The target was the Myb-like domain-containing protein from Morella rubra.

Target sequence: MNTSDASPANGVSSSSEQEVWFAVQERALVQALKTFPKEANQRWERVAAAVPGKTVNQCKKKFALLKESFRNKKNVV

Starting antibody Fv, with each chain numbered sequentially: VH: QVQLQESGPGLVKPSQTLSLTCTVSAYSSFFIEYINWIRQHPGKGLEWIGYINNNGYTNYNPSLKSRVTISRDTSKNQFSLKLSSVTAADTAVYYCAREDIEDPFDSWGQGTTLTVSS VL: DIQMTQSPSSLSASVGDRVTITCRASQNDGNDVAWYQQKPGKVPKPLIYSDGGLQSGVPSRFSGSGSGTDFTLTISSLQPEDVATYFCHQDSSSGNTFGAGTKLELK

Predicted structure:
């Protein structure tokens, strides 16, 4: 499990459904996605490099979860 | 609620530069935003013109790229489209549309009709 | 440089019919395909996101499928309010392209 500068007390959790994200990592992800737009060369590698402690696949999964959450906010009337 | 509103001159003469403004008003958070320009020729389909993102990065339809500039006013929530050297073929309804969190075109303006005529 | 060939260009169907509209991309370049509905006199509205999710308020009779170069919008049982023009849209590393549209009418 990759972590930020402050390591959580999380033992050998291998669950991919419950990946731990700190607020600083989430903000770094959002900023990286603005810096490297959809057509950017090697976008996801560059995004992951800007998010300490996270891999390309972890960044993609987190972004998919953010999209789902945002869509649910838009659906609340 | 996110709302987009296009404004422009309605009529432009051939060889002039078309200039349109999109004003975005909303209370919602813009995490990863692209403001797109899309046009629809009379009785025809949709044509993507280009976008500008949160950081000012632009991308343009290759067939229009030599004539197109999309920009933003950093002090206002306004986005402009400039299309140079217009001809009658540029007559269309012009829309601005938002991509938020990379969900394409989730909000559209009402469109503004632009006629190129002498 | 991806062309989206949408077919048919127009279609007449009866209430209750299953309707299928297709889009074919000229090449597979990681195409993310979404679908839009434009009712007469209105602005286009999203129907289906590129991951297959339905836009809020879109009835479950609408579905999207496909991958690579071949994509399909299906209406399982046509209703009168579905009269509209339908567009596919692709977003890939090669840019953004709309299909030419399919005008759907009632018989």
């Amino acid at each position: 499990m990759n972590t930020s500068d402050a390591s959580p007390a999380n033992g050998v959790s291998s669950s991919s459904e419950q990946e731990v994200w700190f607020a600083v990592q989430e903000r770094a992800l959002v900023q990286a996605l603005k810096t490297f737009p959809k057509e950017a060369n090697q976008r996801w590698e560059r995004v992951a490099a800007a998010v300490p402690g996270k891999t390309v696949n972890q960044c993609k999964k987190k972004f998919a979860l953010l999209k789902e959450s945002f869509r649910n906010k838009k659906n609340v009337v | 609620q996110v709302q987009l509103q296009e404004s422009g001159p309605g009529l432009v003469k051939p060889s002039q530069t078309l200039s349109l403004t999109c004003t975005v008003s909303a209370y919602s958070s813009f995490f990863i935003e692209y403001i797109n320009w899309i046009r629809q020729h009379p009785g025809k389909g949709l044509e993507w013109i280009g976008y500008i993102n949160n950081n000012g990065y632009t991308n343009y339809n290759p067939s229009l790229k030599s004539r197109v500039t999309i920009s933003r006013d950093t002090s206002k929530n306004q986005f402009s489209l400039k299309l140079s050297s217009v001809t009658a073929a540029d007559t269309a309804v012009y829309y601005c549309a938002r991509e938020d969190i990379e969900d394409p075109f989730d909000s559209w303006g009402q469109g503004t009709t632009l006629t190129v005529s002498s | 440089d991806i062309q989206m060939t949408q077919s048919p260009s127009s279609l007449s169907a009866s209430v209750g019919d299953r309707v299928t509209i297709t889009c074919r991309a000229s090449q597979n370049d990681g195409n993310d395909v979404a679908w839009y509905q434009q009712k007469p006199g209105k602005v286009p509205k999203p129907l289906i996101y590129s991951d297959g999710g339905l836009q809020s308020g879109v009835p479950s009779r609408f579905s999207g499928s496909g991958s690579g170069t071949d994509f399909t919008l299906t209406i399982s049982s046509l209703q009168p309010e579905d009269v509209a023009t339908y567009f596919c849209h692709q977003d890939s590393s090669s840019g953004n392209t709309f299909g030419a549209g399919t005008k759907l009418e009632l018989k």

All structures and binding effects here were computed rather than measured, so they may be mistaken.

The first variant made two heavy chain replacements, F to S at position 30 and D to V at position 100, and was predicted to bind much more tightly than the starting design. Heavy position 30 only grazed the target before and after. Heavy D100 had rested against target F70, and valine kept that contact. A nonpolar side chain plausibly suited the aromatic ring better than a carboxylate, though either replacement could have driven the gain. Both were kept, and this variant became the reference.

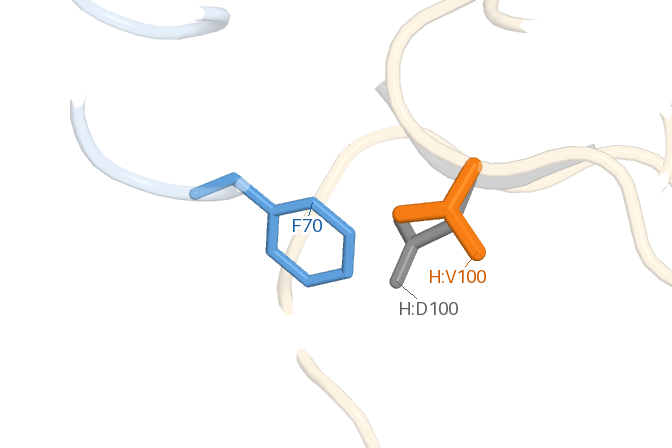
D to V at heavy position 100 beside target F70, with the old side chain gray, the new one orange and the target blue. In every panel, a dashed line is a polar contact in that particular model; the description keeps to bonds found in a majority of the models.

Changing Y to P at light position 49 and D to E at light position 51 was predicted to be deleterious. Proline still touched target R71, while glutamate kept the salt bridge to R71 and added one to target K67. However, heavy D103 lost its own bridge to K67, so the new pairing may simply have displaced an existing one.

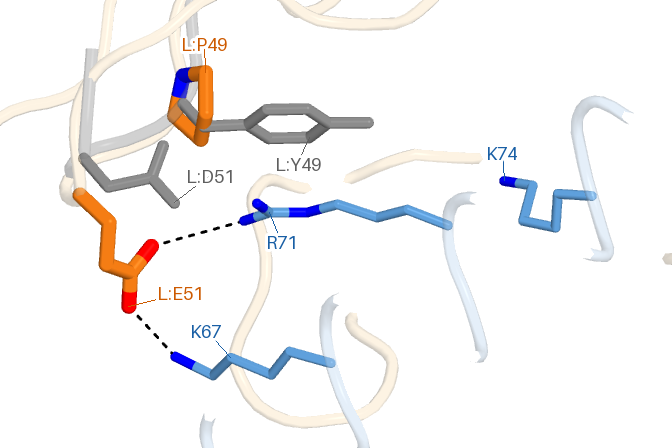
Y to P at light position 49 and D to E at light position 51, with target K67, R71 and K74.

Y to H at heavy position 57, with D to Q at light position 51, was predicted to be neutral, and the reference stayed. Histidine preserved the contact with target P37 and reached target T35, hydrogen bonding to its backbone. Glutamine gave up the salt bridge to target R71 but also removed a negative charge near target E68. These gains and losses may have cancelled.

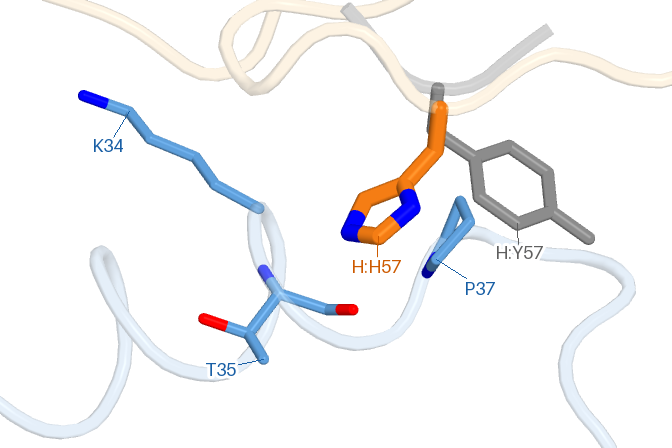
Y to H at heavy position 57, near target K34, T35 and P37.

At the same sites, Y to P at heavy position 57 and D to R at light position 51 gave much weaker predicted binding. Proline still lay against target P37, but arginine found no lasting partner, and heavy E102 lost a backbone hydrogen bond to target K67. A positive charge near target R71 may have been unwelcome, or proline may have strained its loop.

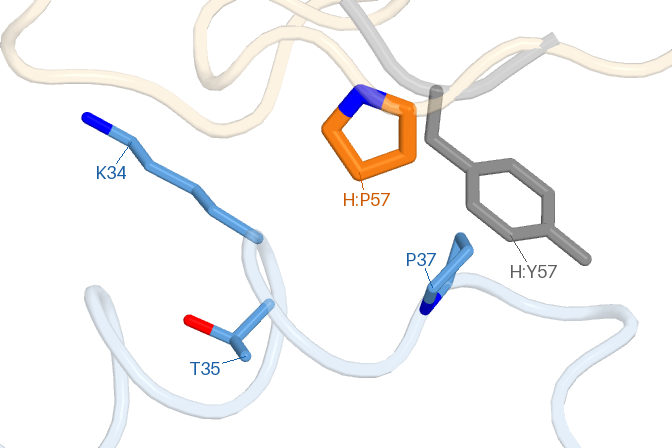
Y to P at heavy position 57, near target K34, T35 and P37.

The next variant combined Y to V at heavy position 34 with Y to Q at light position 49 and was predicted to be strongly deleterious. In the reference, heavy Y34 lay against target P37 and K38 and hydrogen bonded to the K38 backbone, while light Y49 met target R71. The variant could not be placed reliably on the target, so blaming the loss of these contacts remained an inference.

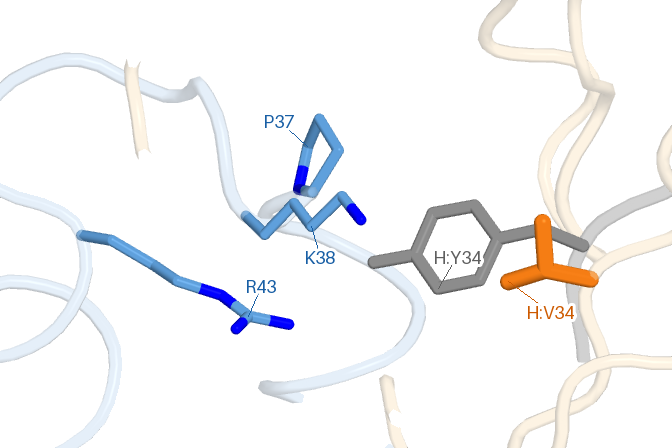
Y to V at heavy position 34, with target P37, K38 and R43.

F to I at heavy position 31 and N to V at heavy position 55 were together predicted to be neutral, and were not kept. Isoleucine traded a contact with target L66 for one with target V30 and a backbone hydrogen bond to target K34. Valine sat against K34 as asparagine had, suggesting an even exchange overall.

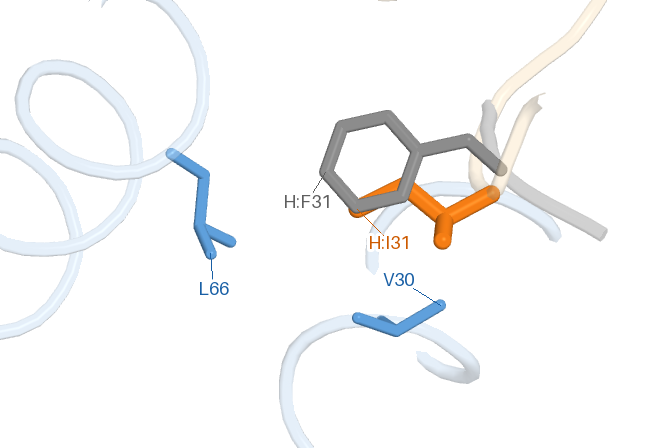
F to I at heavy position 31, with target V30 and L66.

A variant with E to T at heavy position 102 and N to W at light position 96 was predicted to bind far more weakly. Heavy E102, in CDR-H3, had formed a salt bridge with target R43 and touched target K38 and F63. No dependable complex emerged, but short, uncharged threonine could not supply that bridge. Tryptophan might also have crowded target K38 and E39, which light N96 had only brushed.

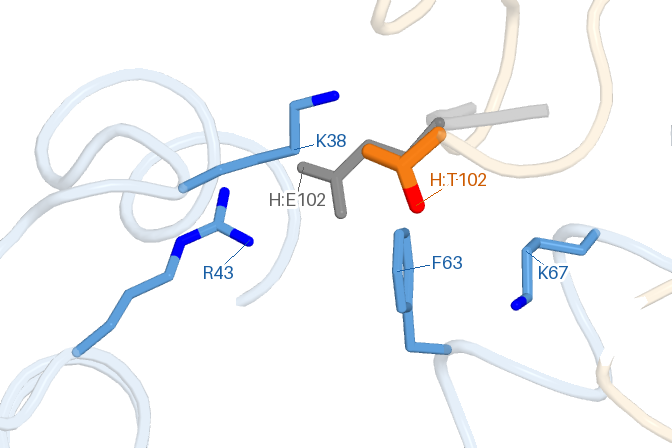
E to T at heavy position 102, among target K38, R43, F63 and K67.

Y to W at heavy position 34, paired with N to K at heavy position 59, was predicted to be highly deleterious. The binding geometry was uncertain, leaving only the old contacts as clues. Tryptophan, bulkier than tyrosine and lacking its hydroxyl, may have fitted poorly against target P37 and K38. Lysine might have complemented target E39, the neighbor of heavy N59, but its separate effect was unknown.

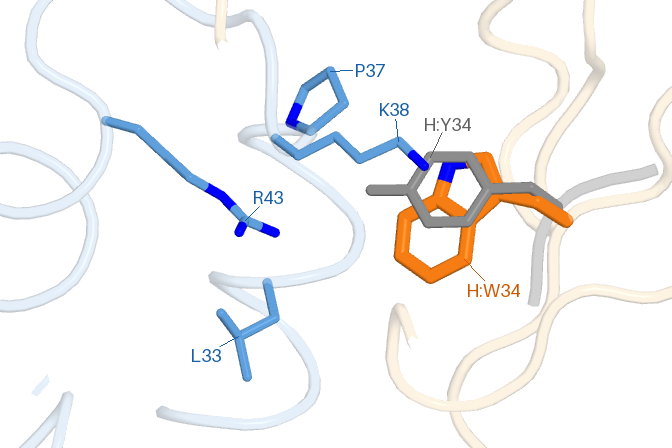
Y to W at heavy position 34, with target L33, P37, K38 and R43.

With D to G at heavy position 103 and S to A at light position 93, the antibody was predicted to bind more weakly. Glycine lost the aspartate's salt bridges to target K67 and R71, and neighboring heavy E102 lost its backbone hydrogen bond to K67. Light position 93 merely skimmed target E39 either way, making the heavy replacement the likelier, though unproven, cause.

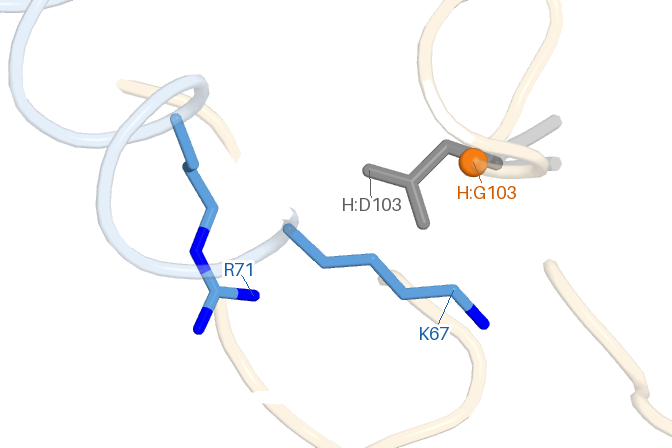
D to G at heavy position 103, beside target K67 and R71.

Two heavy chain replacements, Y to S at position 34 and D to T at position 103, were predicted to be deleterious. Serine made no stable contact, and threonine touched target K67 without the former salt bridges. Heavy Y51 and E99 also lost their hold on target K38, and heavy I32 left target F63, suggesting that the tyrosine had helped organize its surroundings.

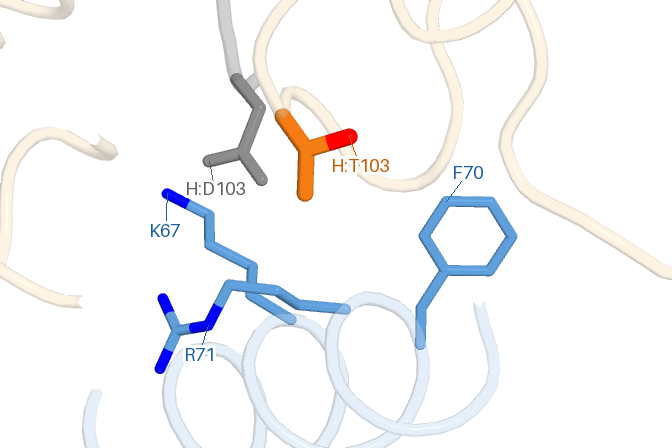
D to T at heavy position 103, with target K67, F70 and R71.

F to T at heavy position 31 and N to G at heavy position 55 led to weaker predicted binding. The old side chains had rested on target L66 and K34 respectively, whereas both smaller residues only grazed K34. Heavy Y57 picked up a contact with target T35, apparently too little to offset the lost packing.

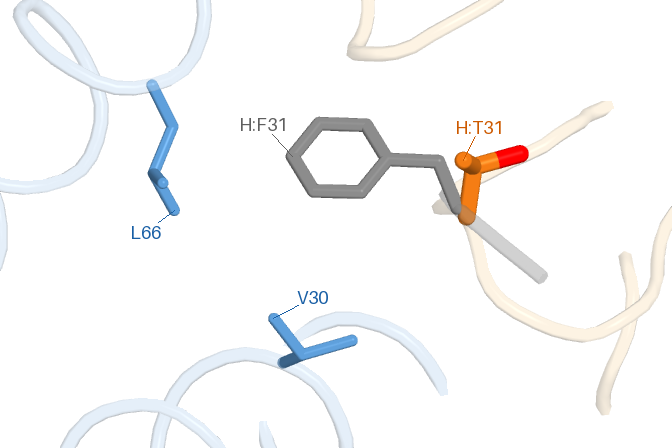
F to T at heavy position 31, with target V30 and L66.

The combination of Y to P at heavy position 34 and Y to S at heavy position 57 was predicted to be severely deleterious. Both tyrosines had leaned on target P37, and aromatic rings often pair well with proline. Removing them may have left that target loop unsupported, although the modelled complex was too uncertain to show it.

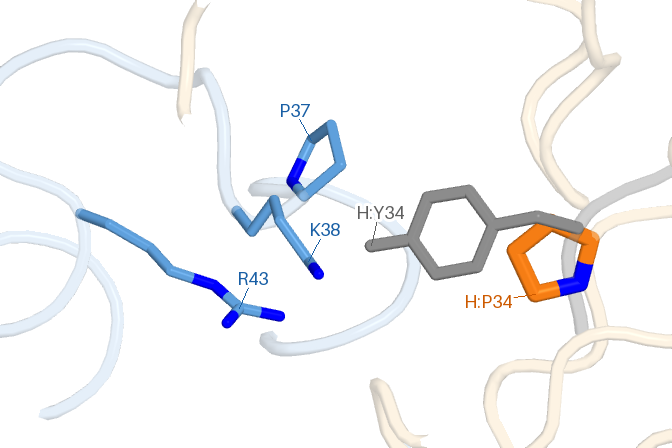
Y to P at heavy position 34, with target P37, K38 and R43.

D to S at heavy position 103, alongside Y to F at light position 49, was predicted to be neutral and was not carried forward. Phenylalanine kept the contact with target R71 without a hydroxyl. Serine gave up the salt bridges to target K67 and R71 and settled against target F70, while heavy E102 lost its backbone bond to K67. Those bridges therefore seemed dispensable, at least in this pairing.

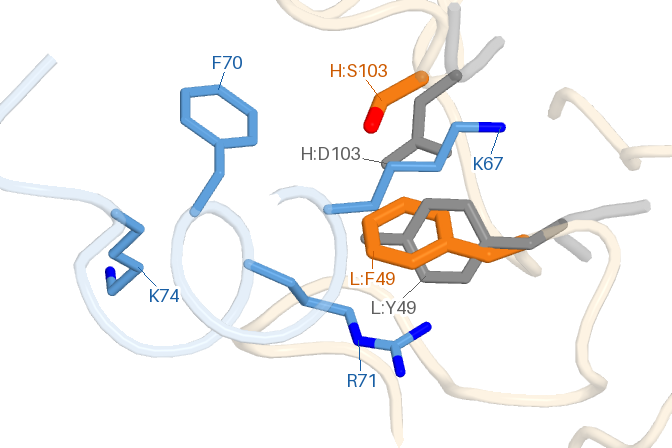
D to S at heavy position 103 and Y to F at light position 49, with target K67, F70, R71 and K74.

A variant carrying Y to V at heavy position 34 and D to V at heavy position 103 was predicted to bind much more weakly. Its position on the target was unresolved, but valine offered neither the tyrosine's hydroxyl for target K38 nor the aspartate's charge for target K67 and R71. Since losing that charge had just been tolerated, the missing tyrosine was the stronger suspect.

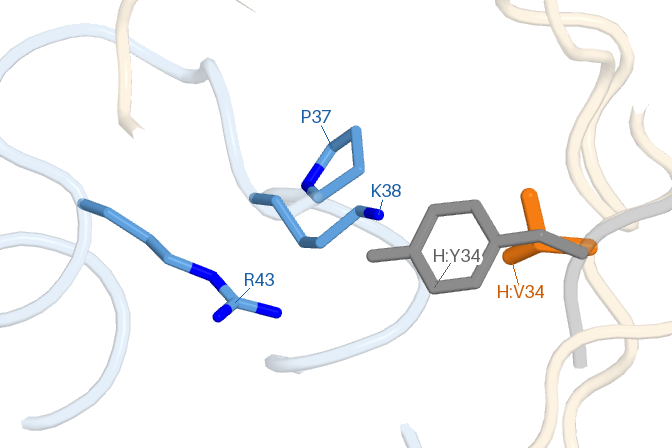
Y to V at heavy position 34, laid onto the reference's pose, with target P37, K38 and R43.

Y to D at heavy position 57 and E to Y at heavy position 102 were predicted to be strongly deleterious together. The first removed a ring from beside target P37, and the second removed the acid paired with target R43. There was no trustworthy structure to inspect, but the result echoed the earlier loss of heavy E102.

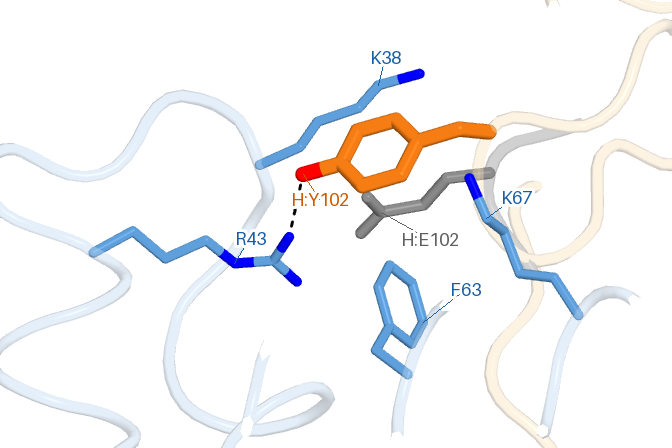
E to Y at heavy position 102, among target K38, R43, F63 and K67.

F to I at heavy position 31, this time with Y to I at heavy position 57, was predicted to be beneficial. Heavy I31 left target L66 and only brushed target K34 and F70. Heavy I57 covered target T35 as well as P37, perhaps because its branched, nonpolar shape fitted there. The earlier neutral variant with heavy I31 hinted that position 57 mattered more, without isolating it. Both replacements entered the new reference.

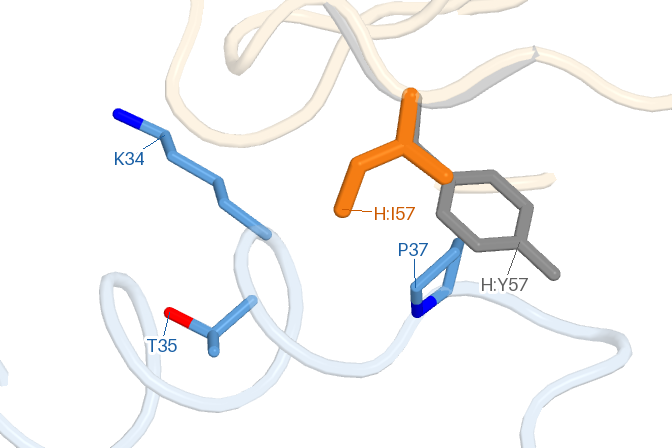
Y to I at heavy position 57, near target K34, T35 and P37.

Changing Y to G at heavy position 34 and S to A at light position 93 gave far weaker predicted binding. Glycine made no lasting contact, and alanine stayed peripheral. Target K38 lost its contacts with heavy E99 and E102, gaining a salt bridge to light D32 and a backbone hydrogen bond with light D91. Without the tyrosine, this lysine seemed to settle into a less favorable arrangement.

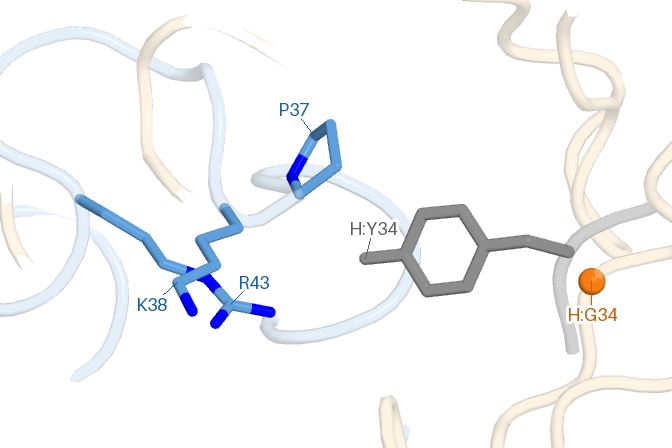
Y to G at heavy position 34, with target P37, K38 and R43.

A variant with I to P at heavy position 32 and I to L at heavy position 101 was predicted to bind more tightly. Proline kept target V30 and L33 and exchanged target F63 for K34. Leucine retained target F63, K67 and F70 and added L66. Better packing against these helices may have outweighed the loss of heavy E102's backbone bond to target K67. Both replacements were kept.

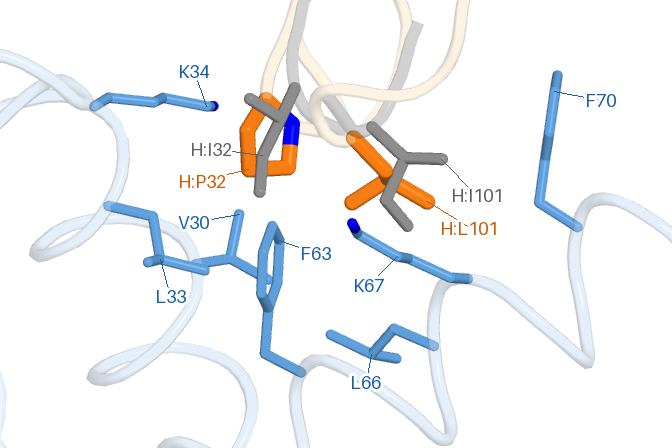
I to P at heavy position 32 and I to L at heavy position 101, with target V30, L33, K34, F63, L66, K67 and F70.

That variant was the best overall and was predicted to bind far more tightly than the starting design. It carried heavy S30, I31, P32, I57, V100 and L101, with the light chain unchanged.

Final sequence: VH: QVQLQESGPGLVKPSQTLSLTCTVSAYSSSIPEYINWIRQHPGKGLEWIGYINNNGITNYNPSLKSRVTISRDTSKNQFSLKLSSVTAADTAVYYCAREVLEDPFDSWGQGTTLTVSS VL: DIQMTQSPSSLSASVGDRVTITCRASQNDGNDVAWYQQKPGKVPKPLIYSDGGLQSGVPSRFSGSGSGTDFTLTISSLQPEDVATYFCHQDSSSGNTFGAGTKLELK

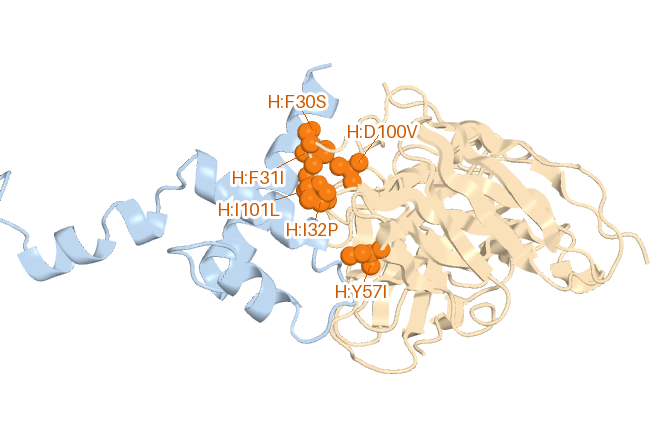
The final complex, with the target pale blue, the antibody pale orange and the side chains that differ from the start as orange spheres.

For this target, the predictions favored nonpolar packing bordered by complementary charges. Heavy V100 and L101 covered the helical patch around target F63, L66 and F70, heavy P32 met target V30 and L33, and heavy I57 lay against target T35 and P37. Each arrived with another replacement, so their individual contributions remained uncertain.

The predictions also favored keeping tyrosine at heavy position 34, against target P37 and K38, and glutamate at heavy position 102, facing target R43. Other acids matched the target's basic residues: heavy E99 and light D91 paired with K38, heavy D106 with K74, heavy D103 with K67 and R71, and light D51 with R71. The last two acids could each be exchanged for a neutral polar residue in one pairing.

The predictions argued against shrinking heavy positions 31 and 55 together and, more tentatively, against arginine at light position 51 or proline at heavy 57 or light 49. Above all, they disfavored replacing heavy Y34 or E102: every variant that did so was predicted to bind more weakly.